An exposed protein surface poses a problem of mixed chemistry. Charged groups, nonpolar side chains and stretches of backbone lie side by side, and a binder must compensate for the water it displaces from each. The site considered here, on an antibiotic biosynthesis monooxygenase from Actinomycetes, spreads such groups across helices, strands and a loop.

The target sequence is: MIYEHAILDVGESGDGFEAAFAKAKELIARTDGFRRITMSRCHETPGRYLMLVEWDSVAAHLENFRGSADFEQWRALMNPFYTAPPTVEHFTPIDGAAAPGPVVGSPDA

The starting design, a 71-residue minibinder, is: MKPVSEMSEEELRAAYDRFVEEEFGEEYRELAARFFGQFLRQARGADDYGFSLDALLEDLKKKMEAAIAAQ

Predicted complex (target, then binder):
């Protein structure tokens, strides 16, 4: 499993972008090797988004999705919103990298 | 004009260096060198996201202007 990480800038078109993503997410979600996608608003910079996609492999992203007819539809929906070129990188989680937060409300019983 | 994703690293560096020299001058080459790695990564995905070479260089210009202003 790997992460695809992208920072997307859409300027003042956030509402339109989010509506477009609501449609587009179904296209990426049916790709062989897709696991999960999240889209998050940046608190500090309006119109900036974090896109995180979990894939089985880098090849699932770059070959299965980017080589698909679904990717053409994805681009048609999403690309008109970008105001700056995204930087896209792939990350492999290191072993034992996650620490869970405090467990709140655990019963003593 | 060939797509940015089909340009070699050597072609991209030549375009980058020419743009920096023309827009800022040779005195800013060392500062601009800090952004070249990101420029290459953006170029690899540029066609997928609908960005031309000129759009990538315009983004570089914004980064350079911000960095100069912070000096």
């Amino acid at each position: 499993m790997i992460y695809e990480h992208a920072i997307l800038d859409v300027g003042e078109s956030g509402d339109g972008f989010e509506a477009a993503f609501a449609k587009a997410k179904e296209l990426i979600a049916r790709t062989d090797g897709f696991r999960r996608i999240t889209m998050s608003r940046c608190h500090e910079t309006p119109g900036r988004y974090l896109m995180l996609v979990e894939w089985d492999s880098v090849a699932a992203h770059l070959e299965n999705f980017r080589g698909s007819a679904d990717f053409e539809q994805w681009r048609a929906l999403m690309n008109p919103f970008y105001t700056a070129p995204p930087t896209v990188e792939h990350f492999t989680p290191i072993d034992g990298a996650a620490a869970p937060g405090p467990v709140v409300g655990s019963p003593d019983a | 004009m060939k797509p940015v994703s089909e340009m070699s690293e050597e072609e991209l560096r030549a375009a980058y260096d020419r743009f920096v020299e023309e827009e800022f001058g040779e005195e800013y080459r060392e500062l601009a060198a800090r952004f070249f790695g990101q420029f290459l990564r953006q170029a690899r995905g540029a066609d997928d996201y609908g960005f031309s070479l000129d759009a990538l260089l315009e983004d570089l210009k914004k980064k350079m202007e911000a960095a100069i202003a912070a000096q």

All structures here are computed, so every effect on binding is a prediction and not a measurement. Each mutant is made from the running best and compared with it.

The first mutant changes binder Gly45 to Val and Tyr49 to Phe, both in the second helix. The original residues have no assignable contacts, because the starting design cannot be placed reliably on the target. The mutant ranks better, and both substitutions are kept. Val45 now rests against target Val88, while Phe49 meets target Tyr82, Pro86 and Val88. Adding carbon and removing a hydroxyl plausibly suit this nonpolar patch, although neither change can be credited alone.

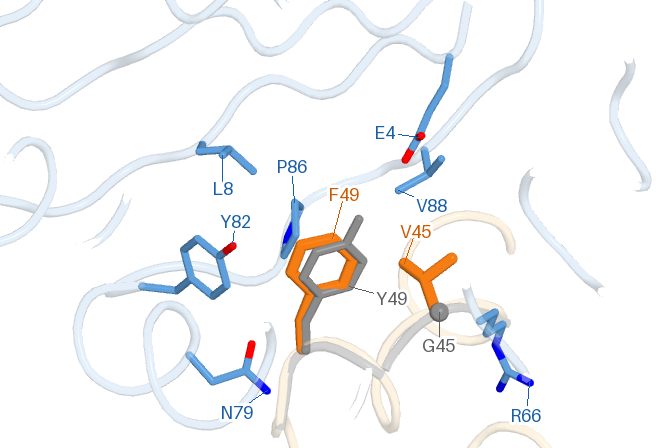
Gly45 to Val and Tyr49 to Phe, with old side chains gray, new ones orange, and target residues, including Tyr82, Pro86 and Val88, blue. These views use one predicted model apiece and draw its polar contacts as dashes; some don't hold up in repeat predictions, and the text doesn't count them.

In the same helix, Asp47, whose backbone forms a hydrogen bond with target Arg75, is changed to Asn. This scores below the running best and is dropped. The model no longer settles on a dependable placement. The lost negative charge may matter, but a backbone contact does not explain why.

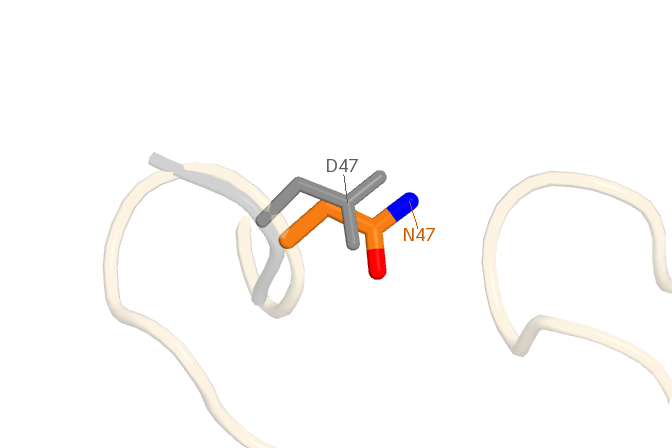
Asp47 to Asn, with no target residue near enough to be drawn.

Gly50 to Ser alters the binder loop just beyond that helix, where the glycine only grazes target Asn79. The substitution is predicted to be helpful and is carried forward. Ser50 lies against Asn79 and hydrogen-bonds to it and to target Arg75, while the backbone of binder Asp48 also gains a bond to Arg75. A small hydroxyl-bearing side chain seems well matched to this polar part of the site.

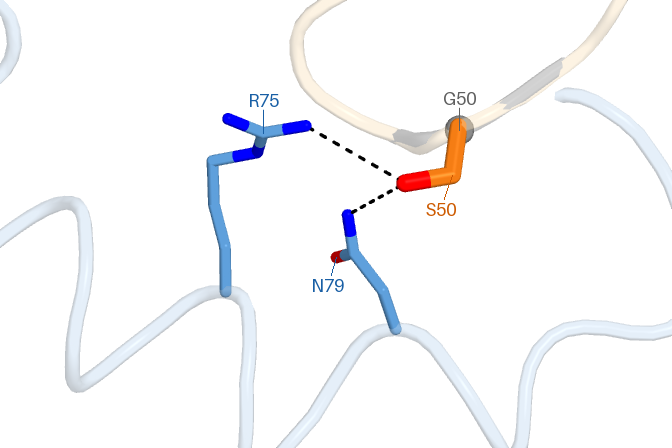
Gly50 to Ser beside target Arg75 and Asn79.

Next comes Asp48 to Trp, in the second helix. The aspartate touches target Arg66 and Phe71, forms a salt bridge with Arg66, and bonds through its backbone to Arg75 and Asn79. Predicted to bind more tightly, the mutant becomes the running best. Trp48 reaches target His61, Leu62, Arg66 and Val88 and keeps the backbone bond to Asn79. The surface covered by its broad indole ring probably outweighs the salt bridge, an interaction that water can weaken considerably.

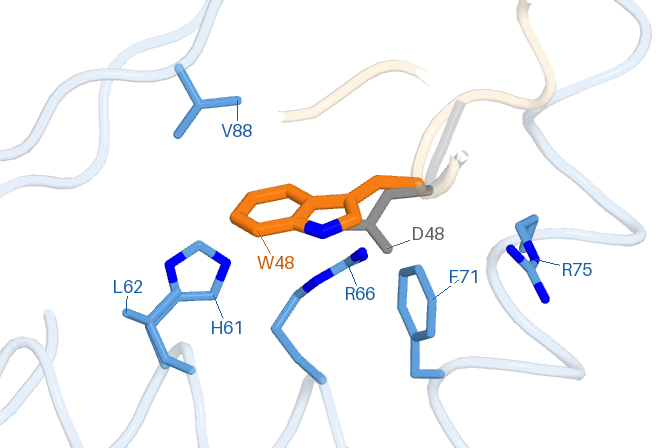
Asp48 to Trp among target His61, Leu62, Arg66, Phe71 and Val88.

A double mutant combines Asp47 to Glu with Trp48 to Glu. Asp47 has its backbone bond to target Arg75, and Trp48 covers the patch just described. The pair ranks far worse and is discarded. Glu47 retains the backbone bond, while Glu48 restores the salt bridge to target Arg66 and hydrogen-bonds to His61, and binder Arg41 pairs with target Glu89. However, Glu48 loses touch with Leu62 and Val88 and sits near the like charge of target Glu4. Lost nonpolar contact and repulsion are likely costs, though position 47 may contribute too.

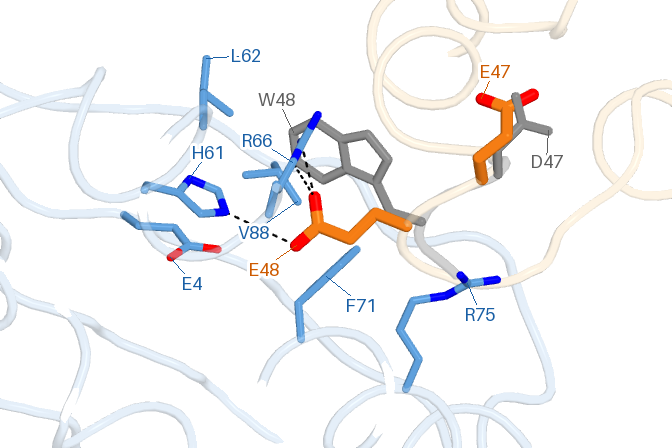
Asp47 to Glu and Trp48 to Glu, with target residues including Glu4, His61, Arg66 and Arg75.

Earlier in the helix, Gln42 to Tyr replaces a residue that leans on target Pro85 and hydrogen-bonds to its backbone. The result scores far below the running best, so glutamine stays. Tyr42 spreads over target Pro85, Pro86 and Thr87 but makes no hydrogen bond. The rigid ring may fit this loop less well than a flexible amide, despite touching more of it.

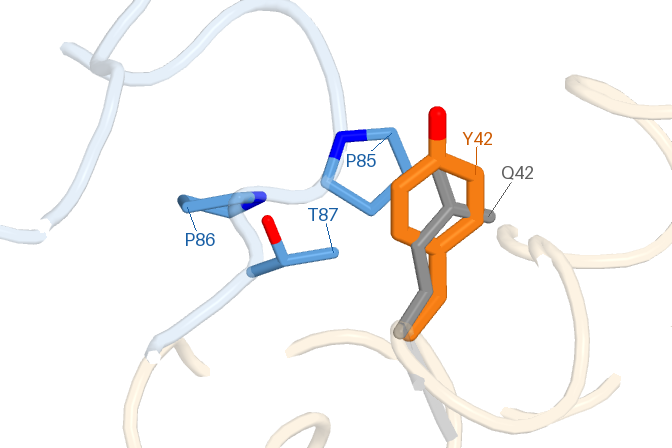
Gln42 to Tyr alongside target Pro85, Pro86 and Thr87.

Val45 to Trp enlarges a binder side chain that now contacts target Thr87 and Val88. This mutant ranks better and takes over as the running best. Trp45 keeps those neighbors, adds target His61, Leu62 and His90, and hydrogen-bonds to the Val88 backbone. Indole offers both a wide face and an NH donor, which probably explains the gain. Nearby, Trp48 relinquishes Val88, the Phe49 backbone bonds to target Asn79, and Gln42 touches both Pro85 and Thr87, now without its hydrogen bond.

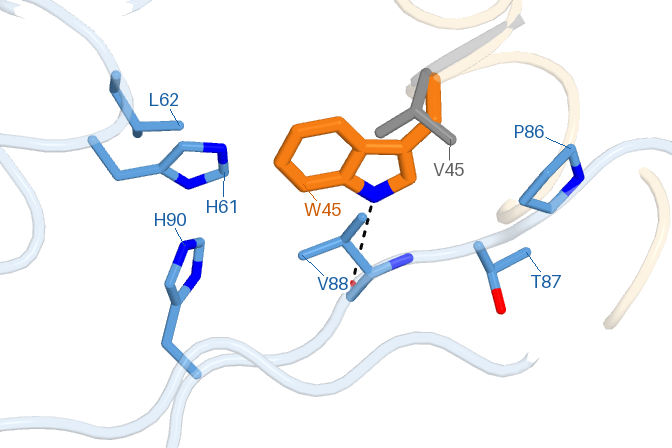
Val45 to Trp amid target His61, Leu62, Thr87, Val88 and His90.

Gln42 to Thr is then paired with Phe51 to Tyr. The glutamine contacts target Pro85 and Thr87, and Phe51, in the binder loop, lies along target Tyr82, Ala84, Pro85 and Pro86. The mutant is predicted to bind much more weakly, and neither substitution is kept. Thr42 reaches only Pro85, and Tyr51 only Pro85 and Pro86. Binder Arg41 and Trp45 lose Thr87, and Trp45 loses its hydrogen bond, although Asp47 gains salt bridges to target Arg66 and Arg75. The shorter chain, the added hydroxyl or both may shift the binder's seating.

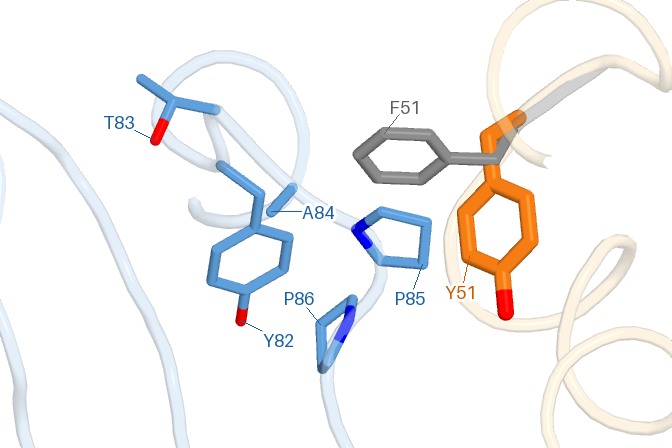
Phe51 to Tyr against the target loop from Tyr82 to Pro86.

Phe51 to Val changes that same loop contact on its own. It ranks far worse, and phenylalanine remains. Val51 touches only target Pro85, and binder Arg41, Gln42 and Trp45 all part from target Thr87. The Asp47 salt bridges appear again without making up the loss. Valine is apparently too short to span the target loop.

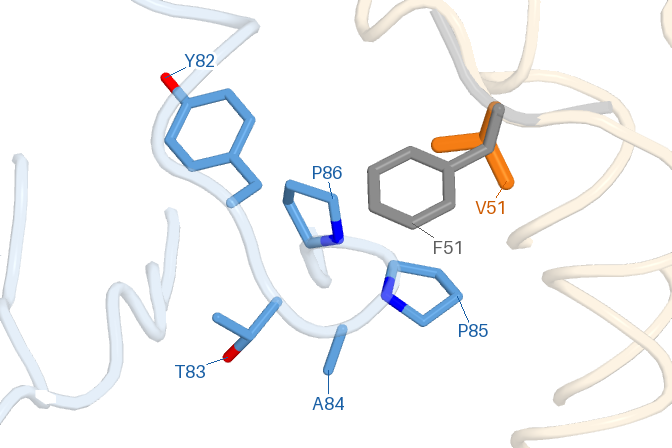
Phe51 to Val with target Tyr82, Thr83, Ala84, Pro85 and Pro86.

In the binder's third helix, Asp59 to His replaces another neighbor of target Pro85. The substitution is predicted to be harmless but brings no clear gain, leaving the running best unchanged. His59 touches Ala84 as well as Pro85. That such different residues fare alike suggests a tolerant position.

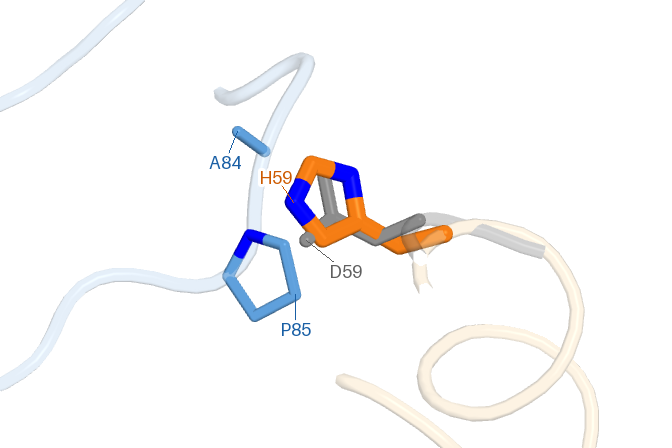
Asp59 to His near target Ala84 and Pro85.

Back in the second helix, Arg41 to Ala trims a side chain that rests on target Thr87. The mutant scores far below the running best and is set aside. Its position on the target becomes uncertain. Arginine's reach or charge may help orient the binder, but its modest contact hardly accounts for so large an effect.

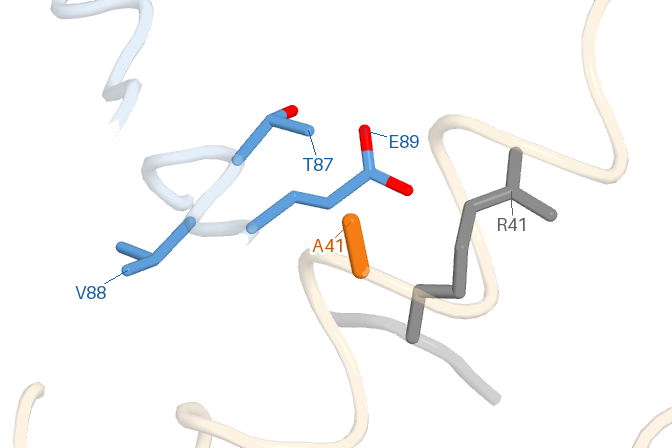
Arg41 to Ala beside target Thr87, Val88 and Glu89.

Another mutant joins Trp45 to Tyr with Phe49 to Gln. Trp45 bridges target His61 and Leu62 to Thr87, Val88 and His90, while Phe49 contacts Tyr82, Pro86 and Val88. Together the substitutions are predicted to be very harmful, and both are dropped. No trustworthy arrangement of the complex emerges. A smaller ring at 45 or a polar amide in the nonpolar surroundings of 49 could be responsible.

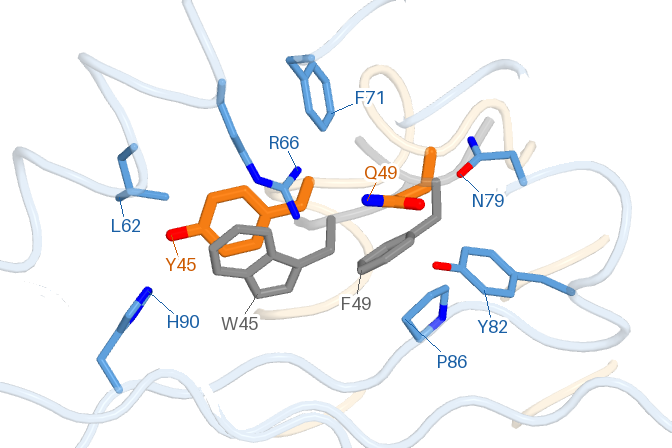
Trp45 to Tyr and Phe49 to Gln, with target residues including Leu62, Tyr82, Pro86 and His90.

Trp48 to Tyr is tested with Phe49 to Met. At this stage Trp48 touches target His61, Leu62, Arg66 and Phe71, and Phe49 has the same partners as before. This combination ranks far worse and is not retained. Again the binder cannot be docked with confidence. Both replacements are largely hydrophobic, so size and shape probably matter at one or both positions.

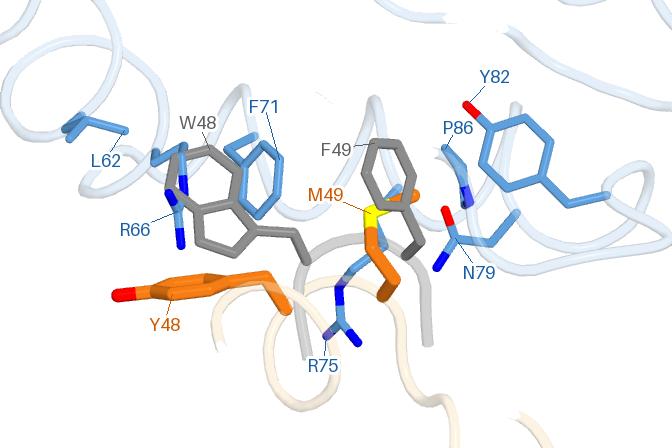
Trp48 to Tyr and Phe49 to Met, with target residues including Leu62, Arg66, Phe71 and Tyr82.

Trp45 to Gln exchanges the indole, with its wide contacts and its bond to the target Val88 backbone, for an amide. The mutant is predicted to bind far more weakly, so tryptophan stays. Gln45 still touches Val88 and makes the hydrogen bond, but loses target His61, Leu62, Thr87 and His90. Binder Phe51 also slips from target Pro86. Since the bond survives, the ring's surface appears to supply much of tryptophan's advantage.

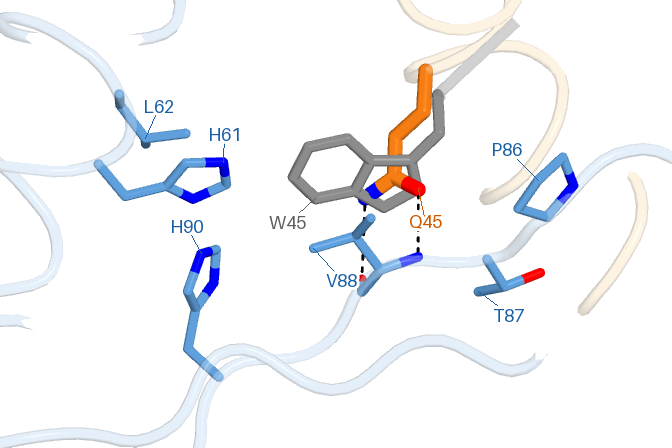
Trp45 to Gln among target His61, Leu62, Thr87, Val88 and His90.

Phe51 to Pro replaces the ring lying along target Tyr82, Ala84, Pro85 and Pro86. It scores far below the running best and is rejected. The model gives no reliable contacts to inspect. Like valine, proline lacks the reach of phenylalanine, and it may also distort the binder loop.

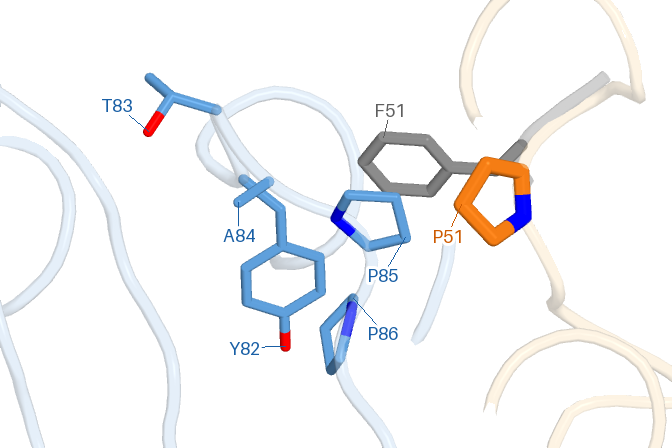
Phe51 to Pro, laid onto the earlier design's pose, beside target Tyr82 through Pro86.

Asp47 to Gly removes the side chain from the residue whose backbone bonds to target Arg75. Predicted to be very harmful, the substitution is not adopted. The bond persists, yet binder Arg41, Gln42 and Trp45 all lose target Thr87. Given that Asn also ranks worse, as does Glu in a double mutant, aspartate's particular length and charge may help position this end of the helix. The contacts do not establish this.

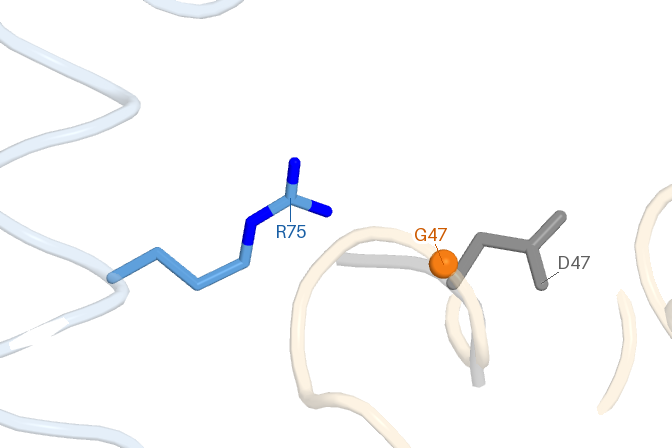
Asp47 to Gly next to target Arg75.

The best design overall carries Gly45 to Trp, Asp48 to Trp, Tyr49 to Phe and Gly50 to Ser. It ranks far better than the start, and its interface is predicted with confidence.

Its sequence is: MKPVSEMSEEELRAAYDRFVEEEFGEEYRELAARFFGQFLRQARWADWFSFSLDALLEDLKKKMEAAIAAQ

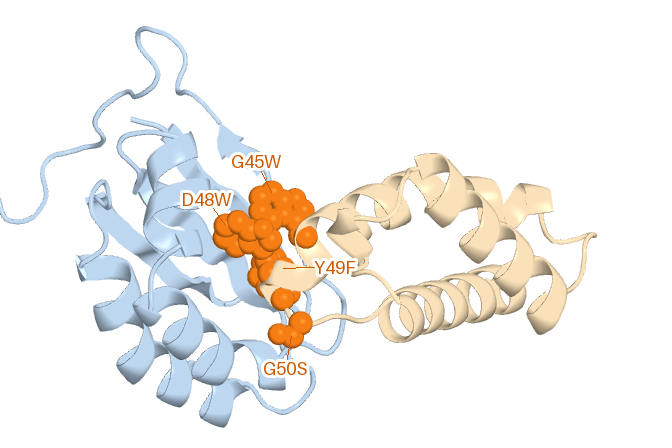
The whole final complex, with the target pale blue, the binder pale orange, and side chains that differ from the start as orange spheres.

The predictions favor a binder that presents large aromatic side chains from the end of its second helix and the adjoining loop. Tryptophans at 45 and 48 cover the region around target His61 and Leu62, with Trp45 also bonding to the Val88 backbone. Phenylalanines at 49 and 51 lie against the target loop around Tyr82 and Pro86, while binder Leu56 and the more tolerant position 59 flank Pro85. Around this core, the preferred binder residues are polar: Ser50 facing target Asn79, Arg41 and Gln42 along Thr87, and Asp47 by Arg75. The models disfavor shrinking the aromatic side chains, trading them for polar groups even when salt bridges or hydrogen bonds result, and replacing Arg41, Gln42 or Asp47 merely because their contacts look slight.